The target is a D-alanyl-D-alanine carboxypeptidase from Methylococcaceae.

Target sequence: MAVFSEHDISGPVLACWQRLGIDADTIKLRGLPFFCEPAALVEADVSRDGRIFMLTPEAAQAWKIMKQAAEADSVGMYLISGFRSIERQTELVEAKLQKDQAISAILSVLAPPGCSEHHTGRAIDIGAPSFAGLDEAFEDSEAFHWLQANARQFGYTLSFPRDNPWGYQYEPWHWCFHSAL

Starting binder sequence: QMSPEEFVDLLKPILFRIYLIAVERVQQNSSDSGEEIRRIRMEYNKVYEALDDIKQRIQDQRRRRRR

Predicted structure:
Amino acid sequence: MAVFSEHDISGPVLACWQRLGIDADTIKLRGLPFFCEPAALVEADVSRDGRIFMLTPEAAQAWKIMKQAAEADSVGMYLISGFRSIERQTELVEAKLQKDQAISAILSVLAPPGCSEHHTGRAIDIGAPSFAGLDEAFEDSEAFHWLQANARQFGYTLSFPRDNPWGYQYEPWHWCFHSAL
Amino acid sequence: QMSPEEFVDLLKPILFRIYLIAVERVQQNSSDSGEEIRRIRMEYNKVYEALDDIKQRIQDQRRRRRR
């Protein structure tokens, strides 16, 4: 059963869905949770070409420590994605609509605005050297195997394993910080 | 001749250097600069995303025209 926050779909998000042709009843039947954006974001990492990845302060600290631990084991990993605003998710859906893709096809690969775990600032997409980003082949990388063995101690867990209850495809690259207890 | 995709990739390091200069100037001109730097960083990320979006649109338009 999906867990919704106490702040269900806001009026502005619902209006956004109506403009995009997203049927709210269909989303409710999928059981997708709605996420709020965080109050605070900090720089968690920077890519080689200058992309600045933002996360909540605790998720950022946990990522930095986890990456260092992987490096100490000679395992390379890097961020592909971090925080993504509801506004940015809307733009991604709009861009695909402009390419004449049907909304149902778009939502099979993109979460509706408001439903992406990246909105929390706690979710990351992780890449590894010599592997294509956002591809199931990532599960064959040393990074993925290291994450399976070690990520929990840093508060990161795999959000969308095979047969997840939300009906998302398997995403071995997508990890989310919950707590470093 | 430089492809449009190569041109976008050339702009990214230039954009990053402009970002660094902007942060340095704010730090030199203000004793309480944390909020301004966060705002500059968020705007920098928006421009970075726009460059990637432009690159994707160019690639898509080329594929449609070649078909």
């Amino acid at each position: 059963m999906a867990v919704f926050s106490e702040h269900d779909i806001s009026g502005p998000v619902l209006a956004c869905w109506q403009r995009l042709g997203i049927d709210a009843d269909t989303i409710k039947l999928r059981g997708l949770p709605f996420f709020c954006e965080p109050a605070a974001l900090v720089e968690a990492d920077v890519s080689r070409d200058g992309r600045i990845f933002m996360l909540t302060p605790e998720a950022a600290q946990a990522w930095k420590i986890m990456k260092q631990a992987a490096e100490a084991d000679s395992v390379g990993m890097y961020l592909i994605s971090g925080f993504r605003s509801i506004e940015r998710q809307t733009e991604l859906v709009e861009a695909k609509l402009q390419k004449d893709q049907a909304i149902s096809a778009i939502l099979s690969v993109l979460a509706p605005p408001g439903c992406s775990e990246h909105h929390t600032g706690r979710a990351i997409d992780i890449g590894a050297p010599s592997f294509a980003g956002l591809d199931e082949a990532f599960e064959d990388s040393e990074a993925f195997h290291w994450l399976q063995a070690n990520a929990r101690q840093f508060g990161y867990t795999l959000s969308f394993p095979r047969d997840n209850p939300w009906g998302y495809q398997y995403e071995p690259w997508h990890w989310c910080f919950h707590s470093a207890l | 001749q430089m492809s449009p995709e190569e041109f976008v990739d050339l702009l990214k390091p230039i954009l990053f250097r402009i970002y660094l200069i902007a942060v340095e100037r704010v730090q030199q001109n203000s004793s309480d600069s944390g909020e301004e730097i966060r705002r500059i960083r968020m705007e920098y990320n928006k421009v970075y995303e726009a460059l990637d979006d432009i690159k994707q649109r160019i690639q898509d338009q080329r594929r449609r025209r070649r078909r």

Every structure and every verdict on binding here is computed; none has been measured.

## Positions 45 and 49

The starting binder is the current lead, and the model cannot place it reliably on the target, so its residues have no known contacts. What happens if we mutate asparagine 45 to isoleucine and glutamate 49 to methionine, both in its second helix?

The variant scores below the current lead. Two polar side chains have become hydrophobic, but the binder still has no settled position, so contacts cannot explain the drop.

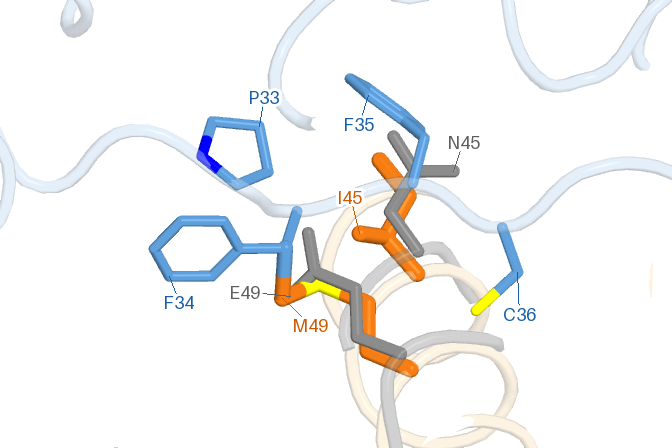
Asparagine 45 to isoleucine and glutamate 49 to methionine, overlaid near target Pro33, Phe34, Phe35 and Cys36, with old side chains gray, new ones orange and target residues blue. Only one of the repeated predictions is pictured each time, with dashes for its possible hydrogen bonds; the discussion ignores those that don't recur across predictions.

## Positions 48 and 49

Does it matter where the second helix carries an aromatic ring? This trial mutates tyrosine 48 to leucine and glutamate 49 to tyrosine, neither with an established partner.

By the model, this binder is less likely to bind. Its placement remains uncertain, and we cannot tell whether the ring removed or the ring added is responsible.

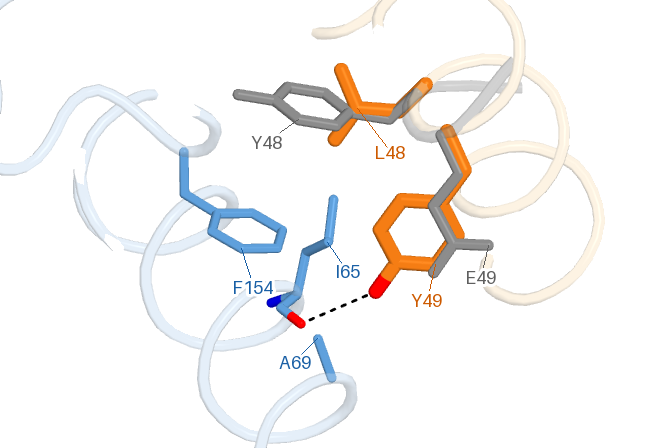
Tyrosine 48 to leucine and glutamate 49 to tyrosine, overlaid near target Ile65, Ala69 and Phe154.

## Positions 16, 41 and 49

Now take phenylalanine 16 to tyrosine in the binder's first helix, with arginine 41 to phenylalanine and glutamate 49 to alanine in the second. None has known contacts. What comes of adding a hydroxyl and removing two charges?

The combination is predicted to be damaging. Again no dependable complex emerges to tell us why.

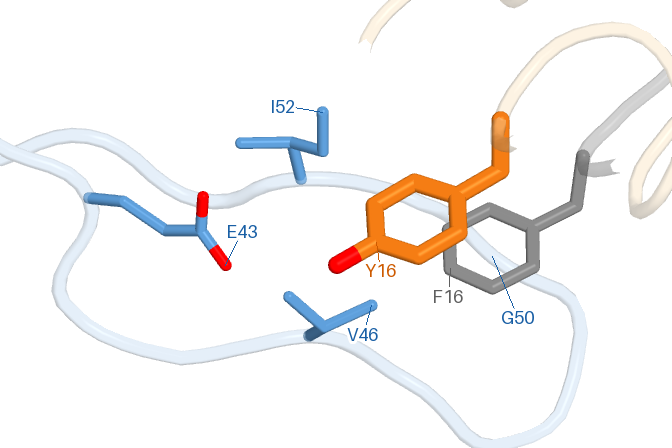
Phenylalanine 16 to tyrosine, with target Glu43, Val46, Gly50 and Ile52.

## Positions 45 and 60

How does the binder respond to asparagine 45 to histidine and aspartate 60 to glycine, two second-helix positions with no assigned contacts?

It scores below the current lead, and its position is still unresolved. Glycine tends to loosen a helix, which may contribute, but the histidine could equally be the cause.

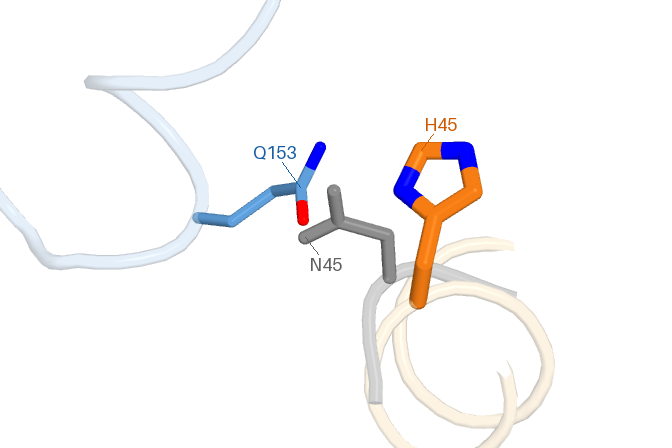
Asparagine 45 to histidine, overlaid near target Gln153.

## Positions 49 and 67

Glutamate 49 to aspartate shortens a side chain by one carbon, and arginine 67 to glutamine removes a charge from the binder's tail. Neither old residue has a known partner. What do we expect?

The variant scores far above the starting binder and becomes the current lead, with both mutations carried forward. The model now settles on a complex. Binder Asp49 forms salt bridges with target Arg51, on a strand, and Arg88, on a helix, and also rests against Arg88. Gln67 makes no lasting contact. The aspartate is the likelier cause, its short side chain perhaps holding the negative charge just where both arginines can reach it, though it is not tested alone.

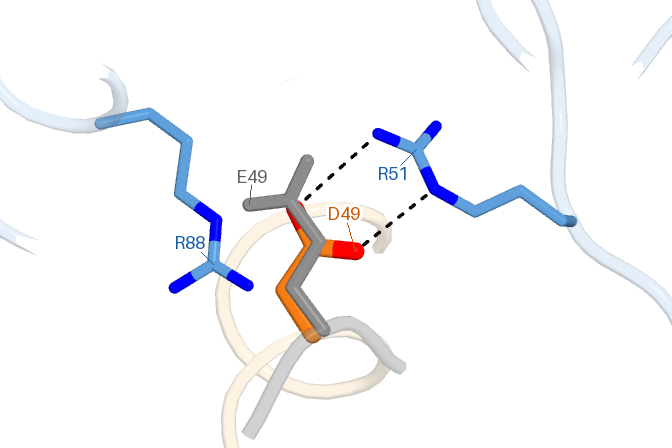
Glutamate 49 to aspartate, with target Arg51 and Arg88.

## Positions 19 and 45

In the current lead, Tyr19 lies against target Ile52. Binder Asn45 touches target Arg51 and Ile52, hydrogen bonding to the arginine and to the isoleucine's backbone. What follows from tyrosine 19 to arginine and asparagine 45 to arginine?

The pair is predicted to be severely damaging, and the binder loses its defined position. Long, positive side chains are plausibly poor company for a hydrophobic isoleucine and for another arginine.

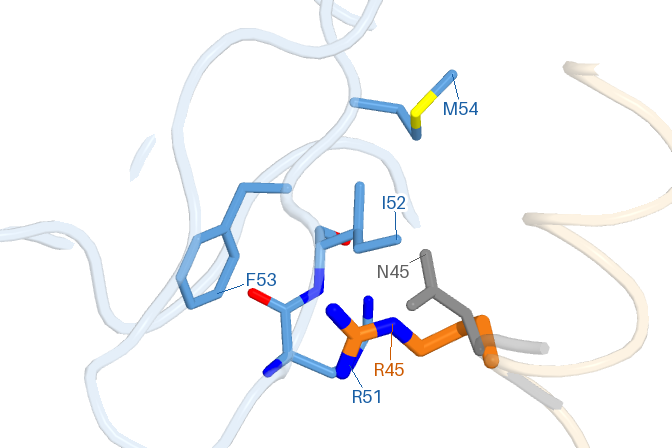
Asparagine 45 to arginine, overlaid on the earlier complex with target Arg51, Ile52, Phe53 and Met54.

## Positions 45 and 49 as acids

Binder Asn45 hydrogen bonds to the target's strand at Arg51 and Ile52, while binder Asp49 pairs with target Arg51 and Arg88. How do those arginines receive asparagine 45 to glutamate and aspartate 49 to glutamate?

The model finds this variant far less likely to bind and can no longer place it. Complementary charge is apparently not enough. Both side chains grow longer, and position 45 loses its amide hydrogen bond donor; either change could upset the fit.

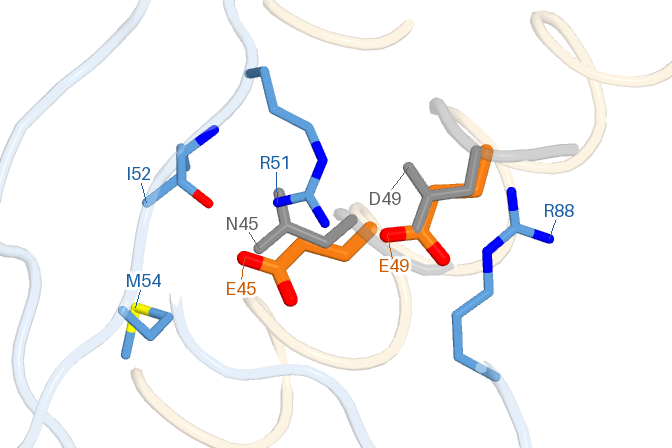
Asparagine 45 to glutamate and aspartate 49 to glutamate, overlaid on the earlier complex with target Arg51, Ile52, Met54 and Arg88.

## Positions 19 and 45 again

Suppose we mutate tyrosine 19 to tryptophan, enlarging the ring against target Ile52, and asparagine 45 to aspartate, keeping the shape that hydrogen bonds to target Arg51 and Ile52. How does that compare?

It scores far below the current lead, with no reliable placement. Aspartate cannot donate a hydrogen bond to a backbone carbonyl as asparagine can, which may matter here. The bulkier tryptophan is also a suspect.

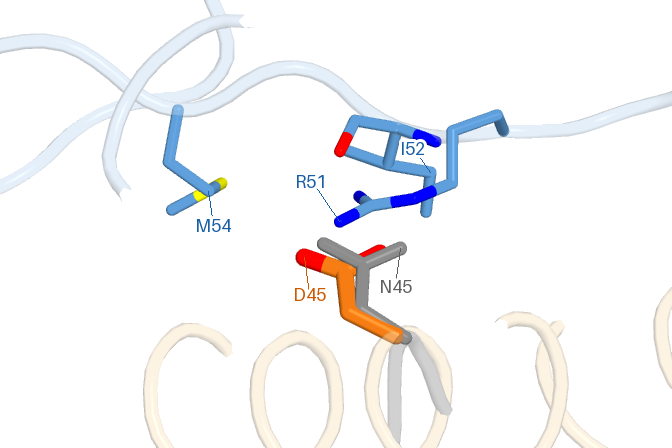
Asparagine 45 to aspartate, overlaid on the earlier complex with target Arg51, Ile52 and Met54.

## Positions 38, 49 and 60

Binder Arg38 grazes target Leu41 and Met54, binder Asp49 bridges to target Arg51 and Arg88, and binder Asp60 pairs with target Lys99. What if every charge is preserved, with arginine 38 to lysine, aspartate 49 to glutamate and aspartate 60 to glutamate?

These conservative mutations are predicted to be highly damaging, and the complex becomes uncertain. Every design so far with glutamate at binder position 49 has lacked a settled position. That points toward side chain length there, although the other mutations may share the blame.

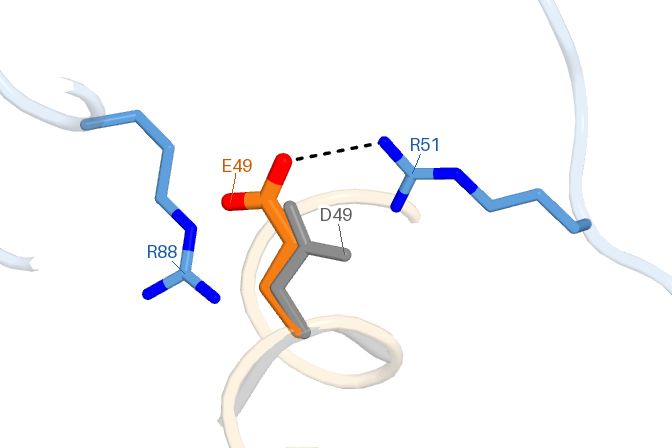
Aspartate 49 to glutamate, with target Arg51 and Arg88.

## Positions 34 and 61

Neither Gly34 nor Gln61, in the binder's second helix, keeps any contact with the target. Does anything change with glycine 34 to glutamate and glutamine 61 to glutamate?

The variant scores above the current lead and takes its place, so both mutations stay. Neither glutamate engages the target, and contacts do not explain the gain. Replacing glycine may steady the helix, or the added negative charge may balance the binder's many arginines.

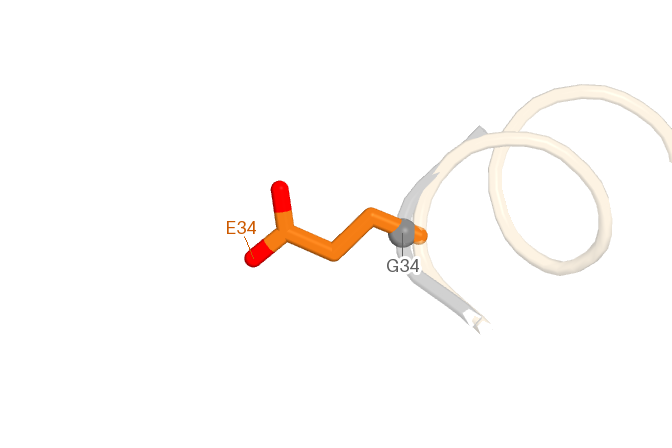
Glycine 34 to glutamate, with no target residue near enough to draw.

## Positions 38 and 49

Next come arginine 38 to isoleucine, at the light contact with target Leu41 and Met54, and aspartate 49 to tryptophan, at the salt bridges with target Arg51 and Arg88. Aromatic rings can stack on arginines, so how does this exchange fare?

Binding becomes much less likely, by the model, and no trustworthy arrangement remains. The probable reason is that tryptophan removes the negative charge and puts a large ring where a small acid sat, though the isoleucine's share is unknown.

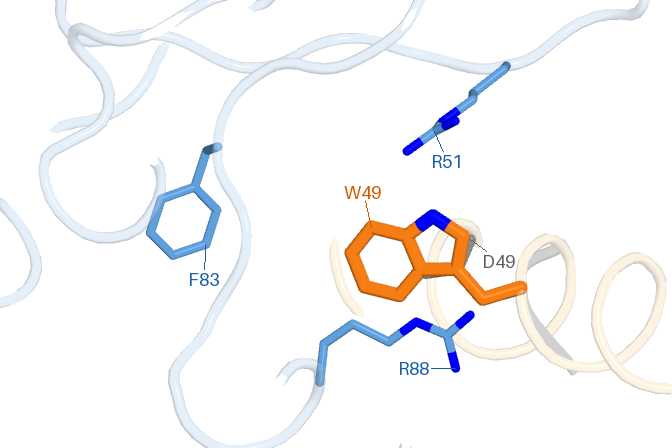
Aspartate 49 to tryptophan, with target Arg51, Phe83 and Arg88.

## Positions 41 and 42

Binder Arg41 forms a salt bridge with target Glu43 and leans on Met54, while binder Met42 touches target Phe83. What is the effect of arginine 41 to methionine and methionine 42 to leucine?

The pair is predicted to be tolerated, scoring about level with the current lead, which is kept. Met41 lies against target Val42, Glu43 and Met54, and Leu42 against target Met54 and Phe83. Elsewhere, binder Phe16 gains contact with target Val46 and Ile52, while binder Asn45 stops packing against that isoleucine. Added hydrophobic contact seems to offset the lost salt bridge.

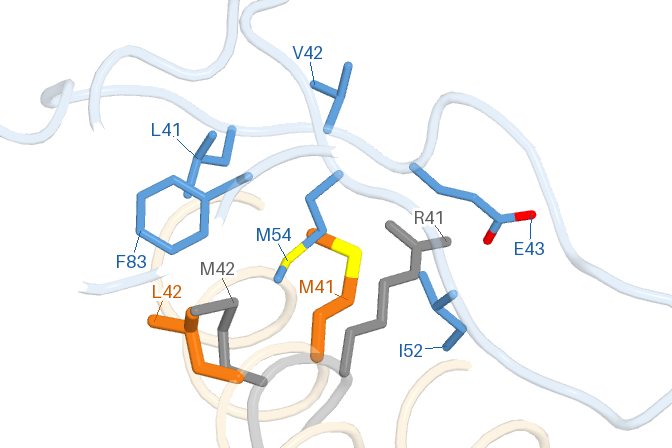
Arginine 41 to methionine and methionine 42 to leucine, with target Val42, Glu43, Met54 and Phe83.

## Positions 12 and 53

Binder Lys12 pairs with the target's own Asp49, in a loop. Binder Asp53 pairs with target Arg88 but also sits near the like charge of target Glu91. Where do lysine 12 to histidine and aspartate 53 to glutamine leave us?

Far below the current lead, with a binder the model cannot position. Any relief of repulsion from Glu91 is presumably outweighed by giving up the salt bridges, though we cannot say which matters more.

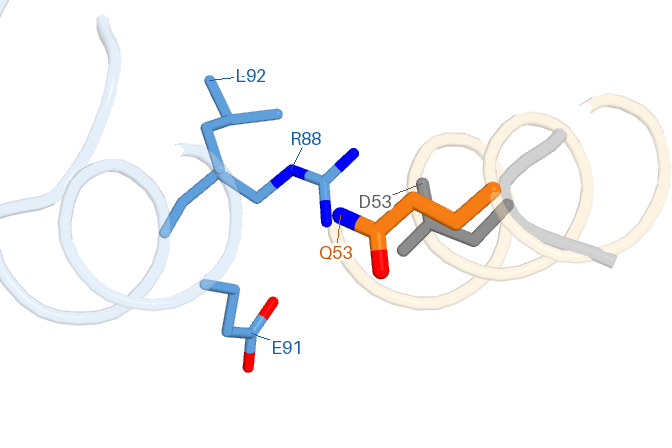
Aspartate 53 to glutamine, overlaid on the earlier complex with target Arg88, Glu91 and Leu92.

## Positions 45 and 48

Binder Asn45 hydrogen bonds to target Arg51 and the Ile52 backbone. Binder Tyr48 covers target Asp49, Gly50 and Arg51, hydrogen bonding to the aspartate. What do we make of asparagine 45 to glutamine and tyrosine 48 to phenylalanine?

The variant is less likely to bind, by the model, though it keeps a defined position. Gln45 retains the backbone bond but loses Arg51 and its packing on Ile52. Phe48 covers the same residues without a hydroxyl to bond with. Binder Phe16 gains target Val46, but binder Arg41 and Met42 lose target Glu43 and Phe83, respectively. The missing hydrogen bonds and a small shift of the helix could explain the decline.

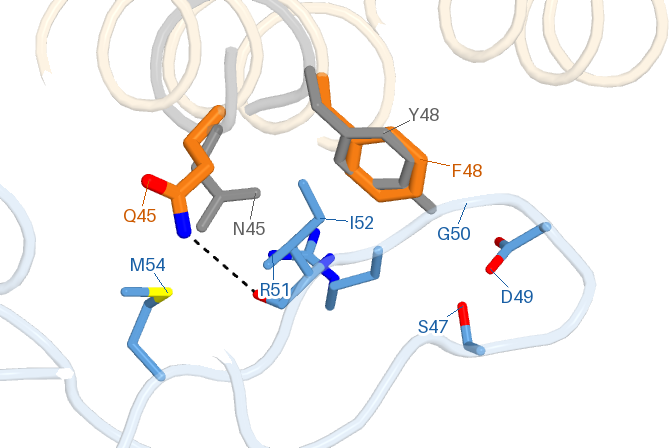
Asparagine 45 to glutamine and tyrosine 48 to phenylalanine, with target Asp49, Gly50, Arg51 and Ile52.

## Positions 38, 44 and 48

Binder Tyr44 rests on target Gly50 and Ile52 and hydrogen bonds to the glycine's backbone. Binder Tyr48 covers target Asp49 through Arg51, and binder Arg38 only brushes target Leu41 and Met54. What happens with arginine 38 to asparagine, tyrosine 44 to arginine and tyrosine 48 to arginine?

Together they are predicted to be very damaging, leaving the binder without a clear position. Flat rings probably suit the exposed backbone around target Gly50 better than flexible arginines, which also bring positive charge toward target Arg51.

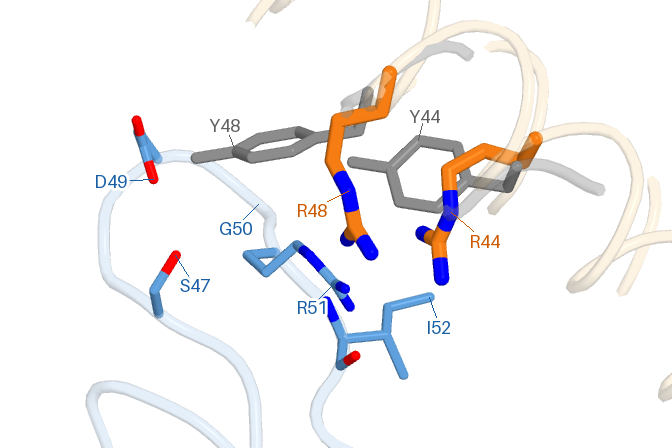
Tyrosine 44 to arginine and tyrosine 48 to arginine, overlaid on the earlier complex with target Asp49, Gly50, Arg51 and Ile52.

## Positions 16, 52 and 65

Binder Phe16 touches target Gly50, while binder Asp52 and Arg65 have no steady partners. How does the model judge phenylalanine 16 to tryptophan, aspartate 52 to glutamate and arginine 65 to glutamate?

The set is predicted to be advantageous, and all three mutations pass into the new current lead. Trp16 spans target Val46, Gly50 and Ile52, and binder Lys12 now packs against target Asp49. Binder Glu52 approaches that same aspartate, a potential repulsion, while Glu65 stays clear of the target. The wider ring covering a hydrophobic patch is the most visible explanation, but the glutamates may contribute.

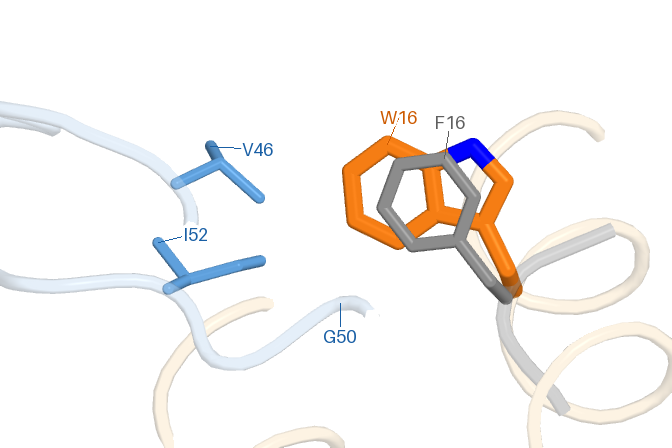
Phenylalanine 16 to tryptophan, with target Val46, Gly50 and Ile52.

## Positions 38 and 42

Binder Met42 sits against target Phe83, and binder Arg38 just reaches target Leu41 and Met54. What results from arginine 38 to valine and methionine 42 to tryptophan?

This variant scores below the current lead and is set aside. Trp42 still meets Phe83 but finds no new partner, Val38 makes no steady contact, and binder Lys46 loses its salt bridge to target Glu87. The large ring may nudge the helix in a way that methionine and leucine do not, although the valine cannot be excluded.

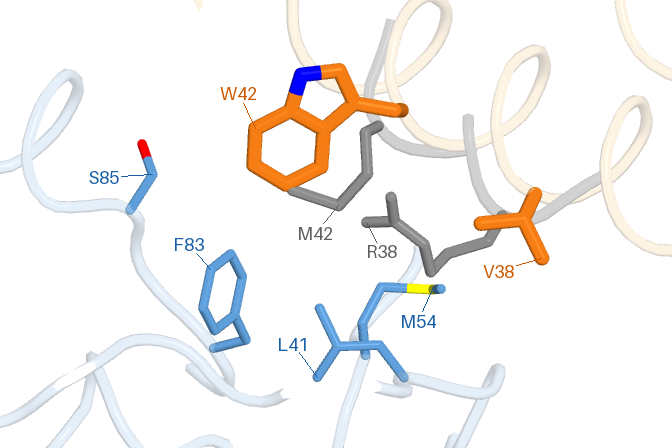
Arginine 38 to valine and methionine 42 to tryptophan, with target Leu41, Met54, Phe83 and Ser85.

## What the predictions favor

The best design overall is the one that adds Trp16, Glu52 and Glu65 to the earlier Asp49, Gln67, Glu34 and Glu61. It scores far above the starting binder, and the model is confident of its interface.

Final binder sequence: QMSPEEFVDLLKPILWRIYLIAVERVQQNSSDSEEEIRRIRMEYNKVYDALEDIKQRIQDERRRERQ

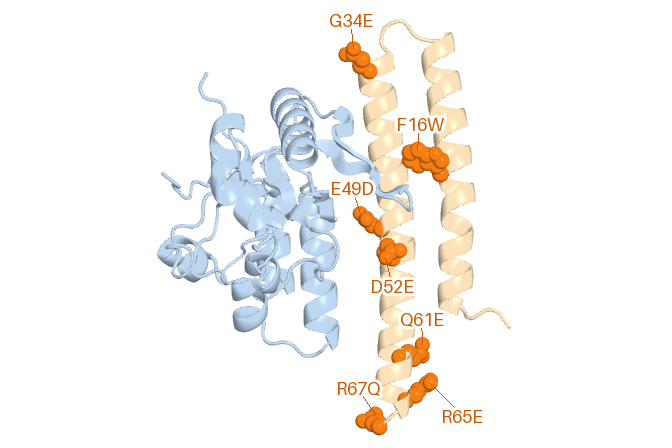
The whole final complex, with the target pale blue, the binder pale orange and side chains that differ from the start as orange spheres.

Since mutations always came in groups, the preferences at single positions are inferences. The predictions favor a short acid at binder position 49, meeting target Arg51 and Arg88, and asparagine at binder position 45, hydrogen bonding to target Arg51 and the Ile52 backbone. Around these they favor aromatic cover for the target surface from Val46 to Ile52, supplied by binder Trp16, Tyr19, Tyr44 and Tyr48, with the hydroxyls of the last two available for hydrogen bonds.

Binder position 42 suits a medium hydrophobic side chain against target Phe83, and position 41 appears to accept arginine or methionine beside target Glu43 and Met54. Salt bridges complete the modelled interface: binder Lys12 with target Asp49, binder Lys46 with target Glu87, binder Asp53 with target Arg88, and binder Asp60 with target Lys99.

The predictions argue against lengthening or enlarging binder Asp49, charging or lengthening Asn45, replacing the interface tyrosines with arginine, neutralizing Lys12 and Asp53 together, and crowding position 42. On this target, matching charge seems to help only when the side chain also has the reach and hydrogen bonding pattern to fit.